The starting design was an antibody Fv, with a heavy chain (HC) and a light chain (LC), set against the pyrimidine (deoxy)nucleoside triphosphate pyrophosphohydrolase of Halolamina. Every structure and every statement about binding here came from computational prediction, and none was measured.

Target sequence: MSRQFAVTQKAVLFGPERRLLLLENEAGVWELPGGQLHTGEQPVPGLQRAIRETTGLDASVDGPILNSAWEIDEGGAFAAVYRARSPTEQATLAGDHVRAVWLAPDEALERDLNSTQKRAIELAGDS

Starting design: VH: EVQLVQSGAEVKKPGASVKVSCKASGYGFDLRPIHWVRQAPGQGLEWIGGIDPLEGRIKYRRKFQGRVTMTADTSTSTVYMELSSLRSEDTAVYYCTRPFTSTDFDNNDYWGQGTLVTVSS VL: DVQVTQSPSSLSASVGDRVTITCRSSQSLGKSSSSGLFSWYLHKPGKAPQLLIYGASNRASGVPDRFSGSGSGTDFTLTISSLQPEDFATYYCLQLRRRTLTFGQGTKVEIK

Folding the sequences together gives this model.
Amino acid sequence: MSRQFAVTQKAVLFGPERRLLLLENEAGVWELPGGQLHTGEQPVPGLQRAIRETTGLDASVDGPILNSAWEIDEGGAFAAVYRARSPTEQATLAGDHVRAVWLAPDEALERDLNSTQKRAIELAGDS
Amino acid sequence: EVQLVQSGAEVKKPGASVKVSCKASGYGFDLRPIHWVRQAPGQGLEWIGGIDPLEGRIKYRRKFQGRVTMTADTSTSTVYMELSSLRSEDTAVYYCTRPFTSTDFDNNDYWGQGTLVTVSS
Amino acid sequence: DVQVTQSPSSLSASVGDRVTITCRSSQSLGKSSSSGLFSWYLHKPGKAPQLLIYGASNRASGVPDRFSGSGSGTDFTLTISSLQPEDFATYYCLQLRRRTLTFGQGTKVEIK
């Protein structure tokens, strides 16, 4: 009777200049790079795939920062956010993303991000 | 719990203006892009425009450009839509909405209860 | 401006029927993965629109398994595998592109 969770993974992805990547989508909303975990994938390879598919970047994943979960009527949602590094800031956008910007953590926190992503940026900046 | 609560029904004469409010509330809620959508009797859903109060960006459907003004008061988490030079065909239920925005887990859509605006001579 | 053409405009069906509704956009959402900003809504008189499908194919919270969505690029489909009494309503597709919402014209699903 219990339903399963949909899993999304995001990264606070730092480039070589200590700036993190934010993506703007077609809705005009900002988000961290990432995407849904596919059945049969392990978390880190799945996150690396999602980042590559949406940005063309090859990320090194340093480790988890936080996770959060919500119950909903017939299941749930689970988010996991990781700290990650990219060797370059040269992203090639795909999908529904229209802009990529590299921002210092304080600048990123001023963008229209949800509370989970803002918390993750704060935590990643402190380490 | 995120809620969008709109101002009450309005009756207006042709040529007047109407200003509808949409107040957002909820734990951890940041005022995000809010859109206005209407449905006239016997018609489909029609987008009017949207506002992102945090980034100060506004976009109107071309049909309404020049007659619609959207504003926000971030201190009260309220957005407004004002439609001027009202005509009978502007009679509709007006909704504010925060639509699905990303793949984040906190990514539901939300709709206000609707505000009936009646334009009659 | 983007145009989204929804068909059919209305249909009559019985409880248990399979129903298919389509939308075509005049402008692609880019690559197939960008379909994440394409949604389907149910609308009944006196109520706010209810999200059924987001990202072209993902059911919203609390939406029964009989609803499914598919499509990418310019062509999108909503399927109701076995129509129930509560499913008689008007259905809309929605494309979100460049901070603009574009609704299809709607499909009224009526009791046969």

Numbering runs sequentially along each chain, without an antibody scheme, and residues lacking an HC or LC label belong to the target.

In the third HC loop, HC Phe105 lay against Thr8, Trp70, Ala77 and Ala79, while HC Asp104 hydrogen-bonded to Asn114 and Gln117. Salt bridges joined HC Asp30 to Lys118, HC Arg32 to Asp112, and HC Arg57 to Glu24. The light chain met Asp96 and the turn from Glu26 to Gly28.

## Candidate 1: HC R32Y

With HC R32Y, the binder's predicted affinity fell. HC Arg32, in the first HC loop, had rested against Asp112 and paired with its charge. Tyrosine is bulky but neutral, so losing that salt bridge was a likely cause. The candidate could not be placed reliably, leaving its new contacts unknown.

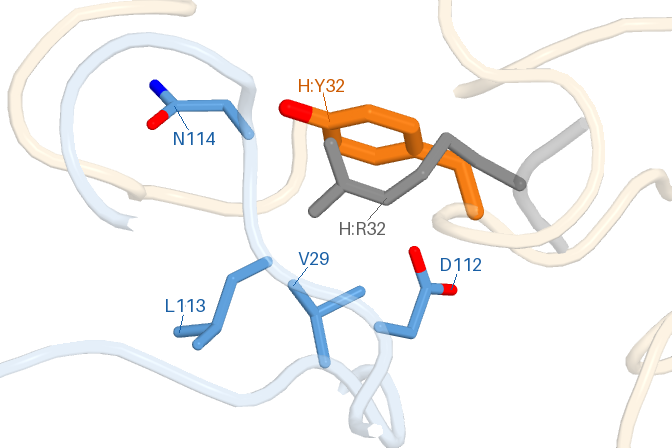
HC R32Y is overlaid on the earlier pose, with the old side chain gray, the new one orange, and target Val29, Asp112, Leu113 and Asn114 blue. These views use one predicted model apiece and draw its polar contacts as dashes; a bond that most other predictions lack is treated as absent in the text.

## Candidate 2: HC F105Y + LC S34D + LC R98T

Per the model, these three replacements probably impaired recognition of the target. No dependable pose emerged. Tyrosine added a hydroxyl to the largely nonpolar surroundings of HC Phe105, and aspartate put a negative charge where LC Ser34 had met Asp96. LC Arg98 had held Glu26 through its backbone, which threonine could in principle also do. The blame could not be apportioned.

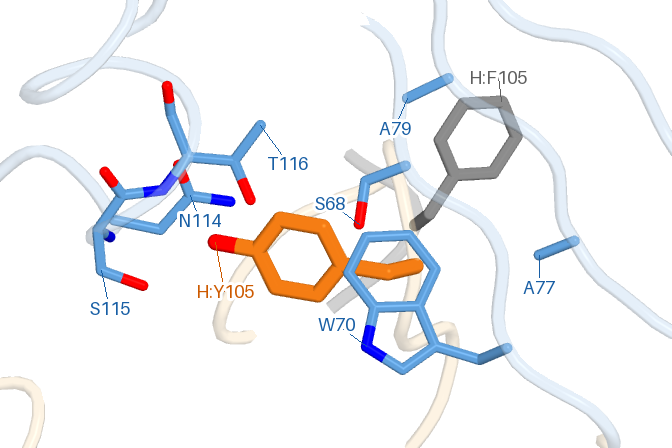
HC F105Y is overlaid on the earlier pose near target Trp70, Ala77, Ala79 and Asn114.

## Candidate 3: HC R32H

HC R32H appeared to compromise computed binding. Histidine is shorter than arginine and mostly uncharged at neutral pH, making it a poor partner for Asp112. Its placement was uncertain, but together with tyrosine it suggested that this position needed arginine's reach and charge.

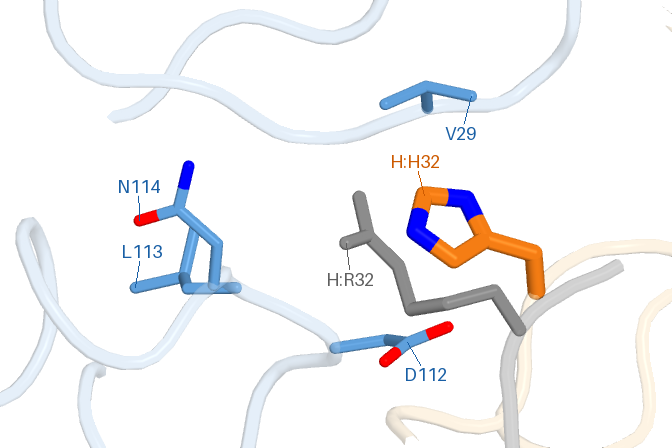
HC R32H is shown with target Val29, Asp112, Leu113 and Asn114.

## Candidate 4: HC R57T + LC S61F + LC R99M

Swapping in this trio left a weaker predicted binder. HC Arg57 had reached both Glu24 and the backbone of Gly28, links that a short, neutral threonine probably could not keep. LC Ser61 had only grazed Asp73, while LC Arg99 had rested on Gly28 and shared a backbone hydrogen bond with Glu26. The new pose was unresolved, and any of the three might have contributed.

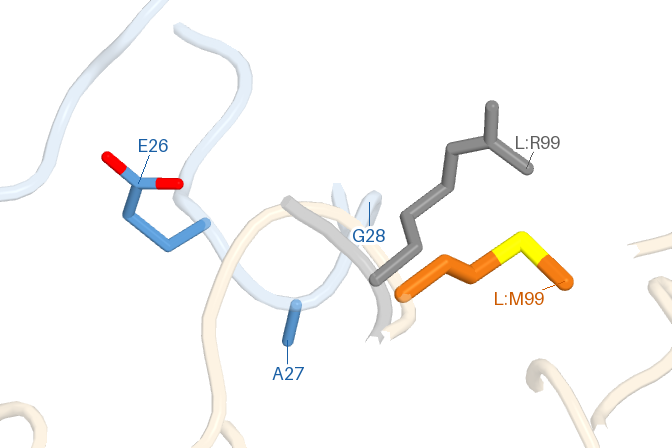
LC R99M is overlaid on the earlier pose beside target Glu26, Ala27 and Gly28.

## Candidate 5: LC R97H

When the binder carried LC R97H, its expected affinity dropped. LC Arg97, in the third LC loop, had made only marginal contact with Glu26, and the candidate had no trustworthy pose. The contacts did not explain the loss, although longer-range attraction to this acidic patch may have mattered.

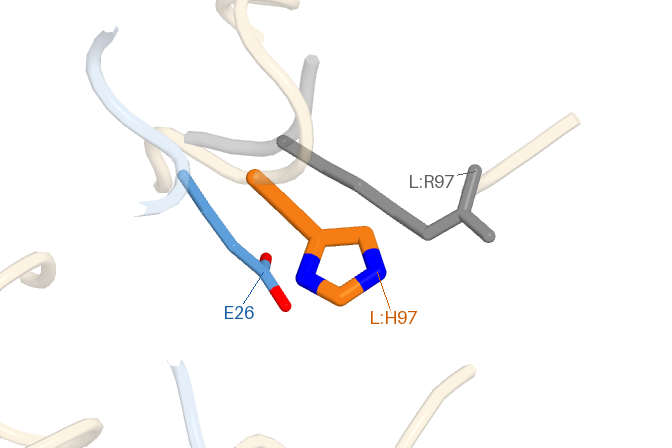
LC R97H is shown beside target Glu26.

## Candidate 6: HC D30K

According to the model, HC D30K probably weakened recognition. HC Asp30, in the first HC loop, had paired with Lys118, and lysine reversed its charge while lengthening the side chain. Repulsion or poor fit was plausible, though no reliable structure was available to distinguish them.

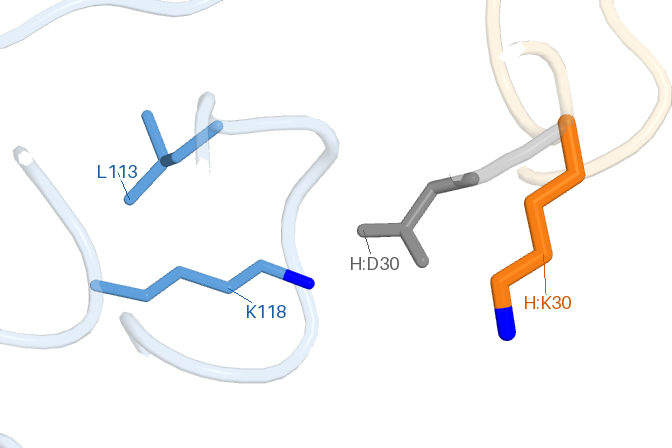
HC D30K is shown with target Leu113 and Lys118.

## Candidate 7: HC D106E + LC S33P + LC R97Y

This combination appeared to reduce modelled binding. All three original residues were peripheral: HC Asp106 brushed Asn114, LC Ser33 brushed Gly95, and LC Arg97 brushed Glu26. Such faint contacts explained little, and the new arrangement was uncertain. Proline may have constrained the first LC loop, and replacing LC Arg97 had already been unfavorable alone.

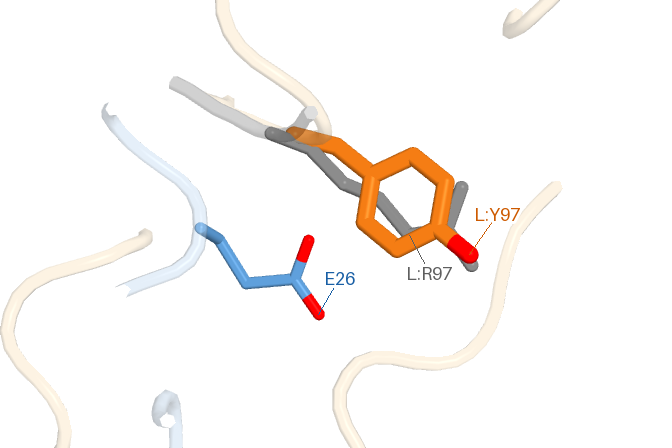
LC R97Y is shown beside target Glu26.

## Candidate 8: HC P33S + HC D104R + HC F105Y

Introducing these replacements gave a binder predicted to be weaker than the baseline, still the starting design. HC Pro33 had skimmed Val29 and Asp112, and serine may have loosened its loop. Arginine probably disrupted the hydrogen bonds from HC Asp104 to Asn114 and Gln117, while tyrosine again added polarity near Trp70. The complex could not be modelled with confidence, and no single cause was isolated.

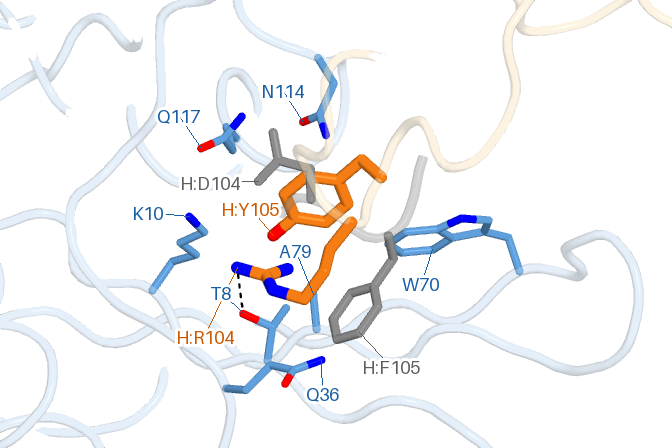
HC D104R + HC F105Y are shown with target Thr8, Lys10, Trp70, Asn114 and Gln117.

## Candidate 9: HC L54I

With HC L54I, predicted affinity rose sharply, and this candidate became the baseline. HC Leu54, in the second HC loop, had scarcely reached Asp112, whereas isoleucine packed against it. HC Arg32 also gained a hydrogen bond to the Asp112 backbone. Isoleucine has the same size as leucine but branches nearer the main chain, so a change of shape apparently seated this target loop better.

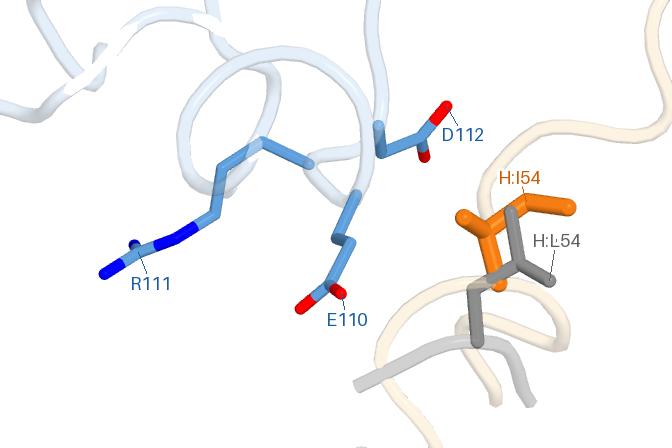
HC L54I is shown with target Glu110, Arg111 and Asp112.

## Candidate 10: HC D52S + HC S102G + LC L37Y

Per the model, these replacements probably enhanced recognition, and all three joined the baseline. HC Asp52 had pressed against the similarly charged Asp112; serine barely reached it and presumably relieved the repulsion. LC Leu37 had lain against Glu26 and Ala27, whereas tyrosine hydrogen-bonded to Asn25 and contacted Asn25, Glu26 and Asp96.

HC Gly102 kept serine's faint contact with Asn25 but not with Asp96, and HC Thr101 lost its packing against Ala27. Charge relief and the new hydrogen bond were both plausible benefits, but the credit belonged to the group.

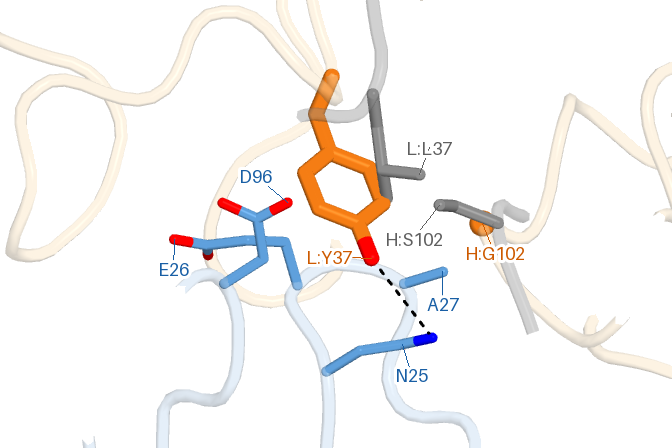
LC L37Y + HC S102G are shown with target Asn25, Glu26, Ala27 and Asp96.

## Candidate 11: HC R57G

HC R57G appeared to compromise computed binding severely. Glycine removed the side chain that had engaged Glu24 and the Gly28 backbone, and no credible pose remained. Those bonds apparently outweighed the cost of lying near the target's positively charged Arg99, though added loop flexibility may also have hurt.

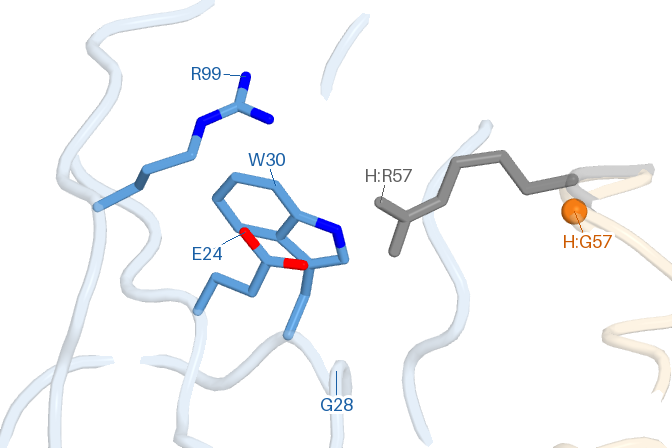
HC R57G is shown with target Glu24, Gly28, Trp30 and Arg99.

## Candidate 12: LC K31L

Swapping in LC K31L produced a weaker binder in the prediction. LC Lys31, in the first LC loop, had lightly touched Leu93 and Gly95, and leucine found no consistent partner. Elsewhere, HC Asp30 gained packing against Ser115 and a hydrogen bond to its backbone. These contacts did not account for the decline.

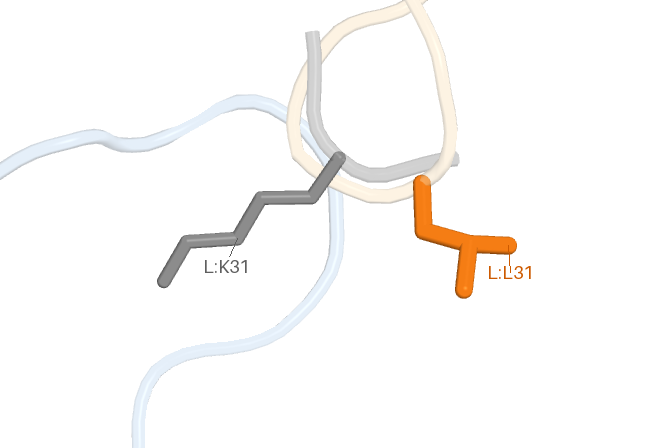
LC K31L is shown with the old binder overlaid on the new pose and no target residue near enough to draw.

## Candidate 13: HC D30N

Once the binder carried HC D30N, its expected affinity rose, and the replacement was kept. In the baseline, HC Asp30 had been resting on Asn114, without its original salt bridge. Asparagine, whose amide can donate hydrogen bonds, formed one with the Leu113 backbone. Set beside the lysine result, this suggested a preference for a compact, neutral polar group.

The effects also spread. HC Asp104 gained a backbone hydrogen bond to Trp70 and packing against Asn114, while losing both a salt bridge to Lys10 and a close approach to the like-charged Glu31. HC Asn108 gained a hydrogen bond to Asp73, so the benefit may have been partly indirect.

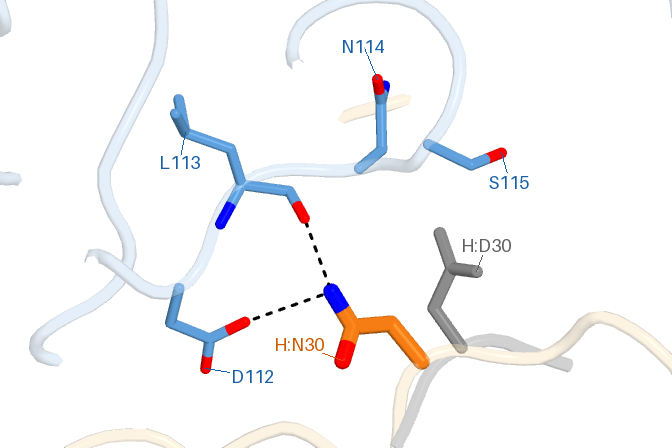
HC D30N is shown with target Asp112, Leu113, Asn114 and Ser115.

## Candidate 14: HC E55L + HC F105V + LC R98H

The model indicated that this set probably impaired recognition greatly. HC Glu55 had hydrogen-bonded to Trp30 and the Asp112 backbone, which a leucine side chain cannot do. HC Phe105 had spanned Ala6, Thr8, Gln36, Ile72 and Ala77, a surface probably too broad for valine. LC Arg98 had bound Glu26 through its backbone. The candidate's placement was unreliable, and the three effects could not be separated.

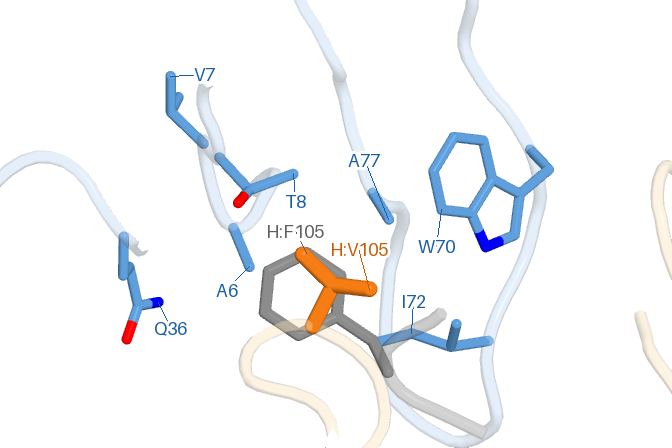
HC F105V is shown with target Ala6, Thr8, Gln36, Trp70, Ile72 and Ala77.

## The resulting design and the target's preferences

Candidate 13 was the best overall, with predicted binding far better than at the start. It carried HC D30N + HC D52S + HC L54I + HC S102G + LC L37Y.

Final design: VH: EVQLVQSGAEVKKPGASVKVSCKASGYGFNLRPIHWVRQAPGQGLEWIGGISPIEGRIKYRRKFQGRVTMTADTSTSTVYMELSSLRSEDTAVYYCTRPFTGTDFDNNDYWGQGTLVTVSS VL: DVQVTQSPSSLSASVGDRVTITCRSSQSLGKSSSSGYFSWYLHKPGKAPQLLIYGASNRASGVPDRFSGSGSGTDFTLTISSLQPEDFATYYCLQLRRRTLTFGQGTKVEIK

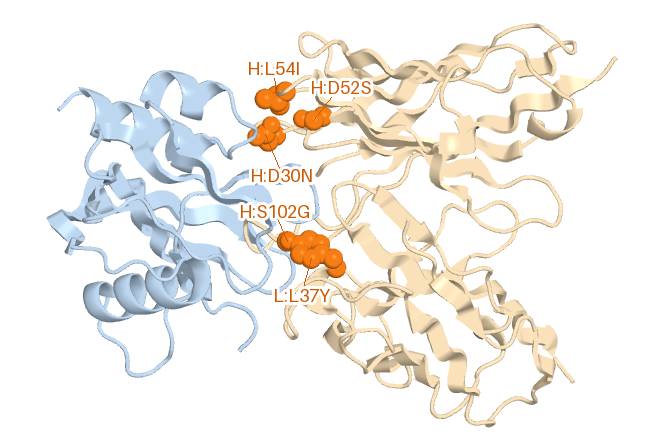
The whole final complex is shown with the target pale blue, the binder pale orange, and side chains that differ from the start as orange spheres.

Around the target's Asp112 loop, the predictions favored a long positive side chain at HC Arg32, branched nonpolar packing from HC Ile54, and a neutral amide at HC Asn30. At Glu24 and Gly28, they favored the reach and charge of HC Arg57. Single replacements supported each of these preferences.

Grouped replacements gave more tentative support to a small neutral HC Ser52, hydrogen bonding from HC Glu55 and HC Asp104, a nonpolar ring at HC Phe105, and a hydroxyl-bearing ring at LC Tyr37 beside Asn25.

The predictions argued against replacing either of those HC arginines or putting lysine at HC position 30, and less firmly against keeping an acid at HC position 52. They also favored retaining LC Lys31 and LC Arg97, whose sparse contacts did not make them safe to change.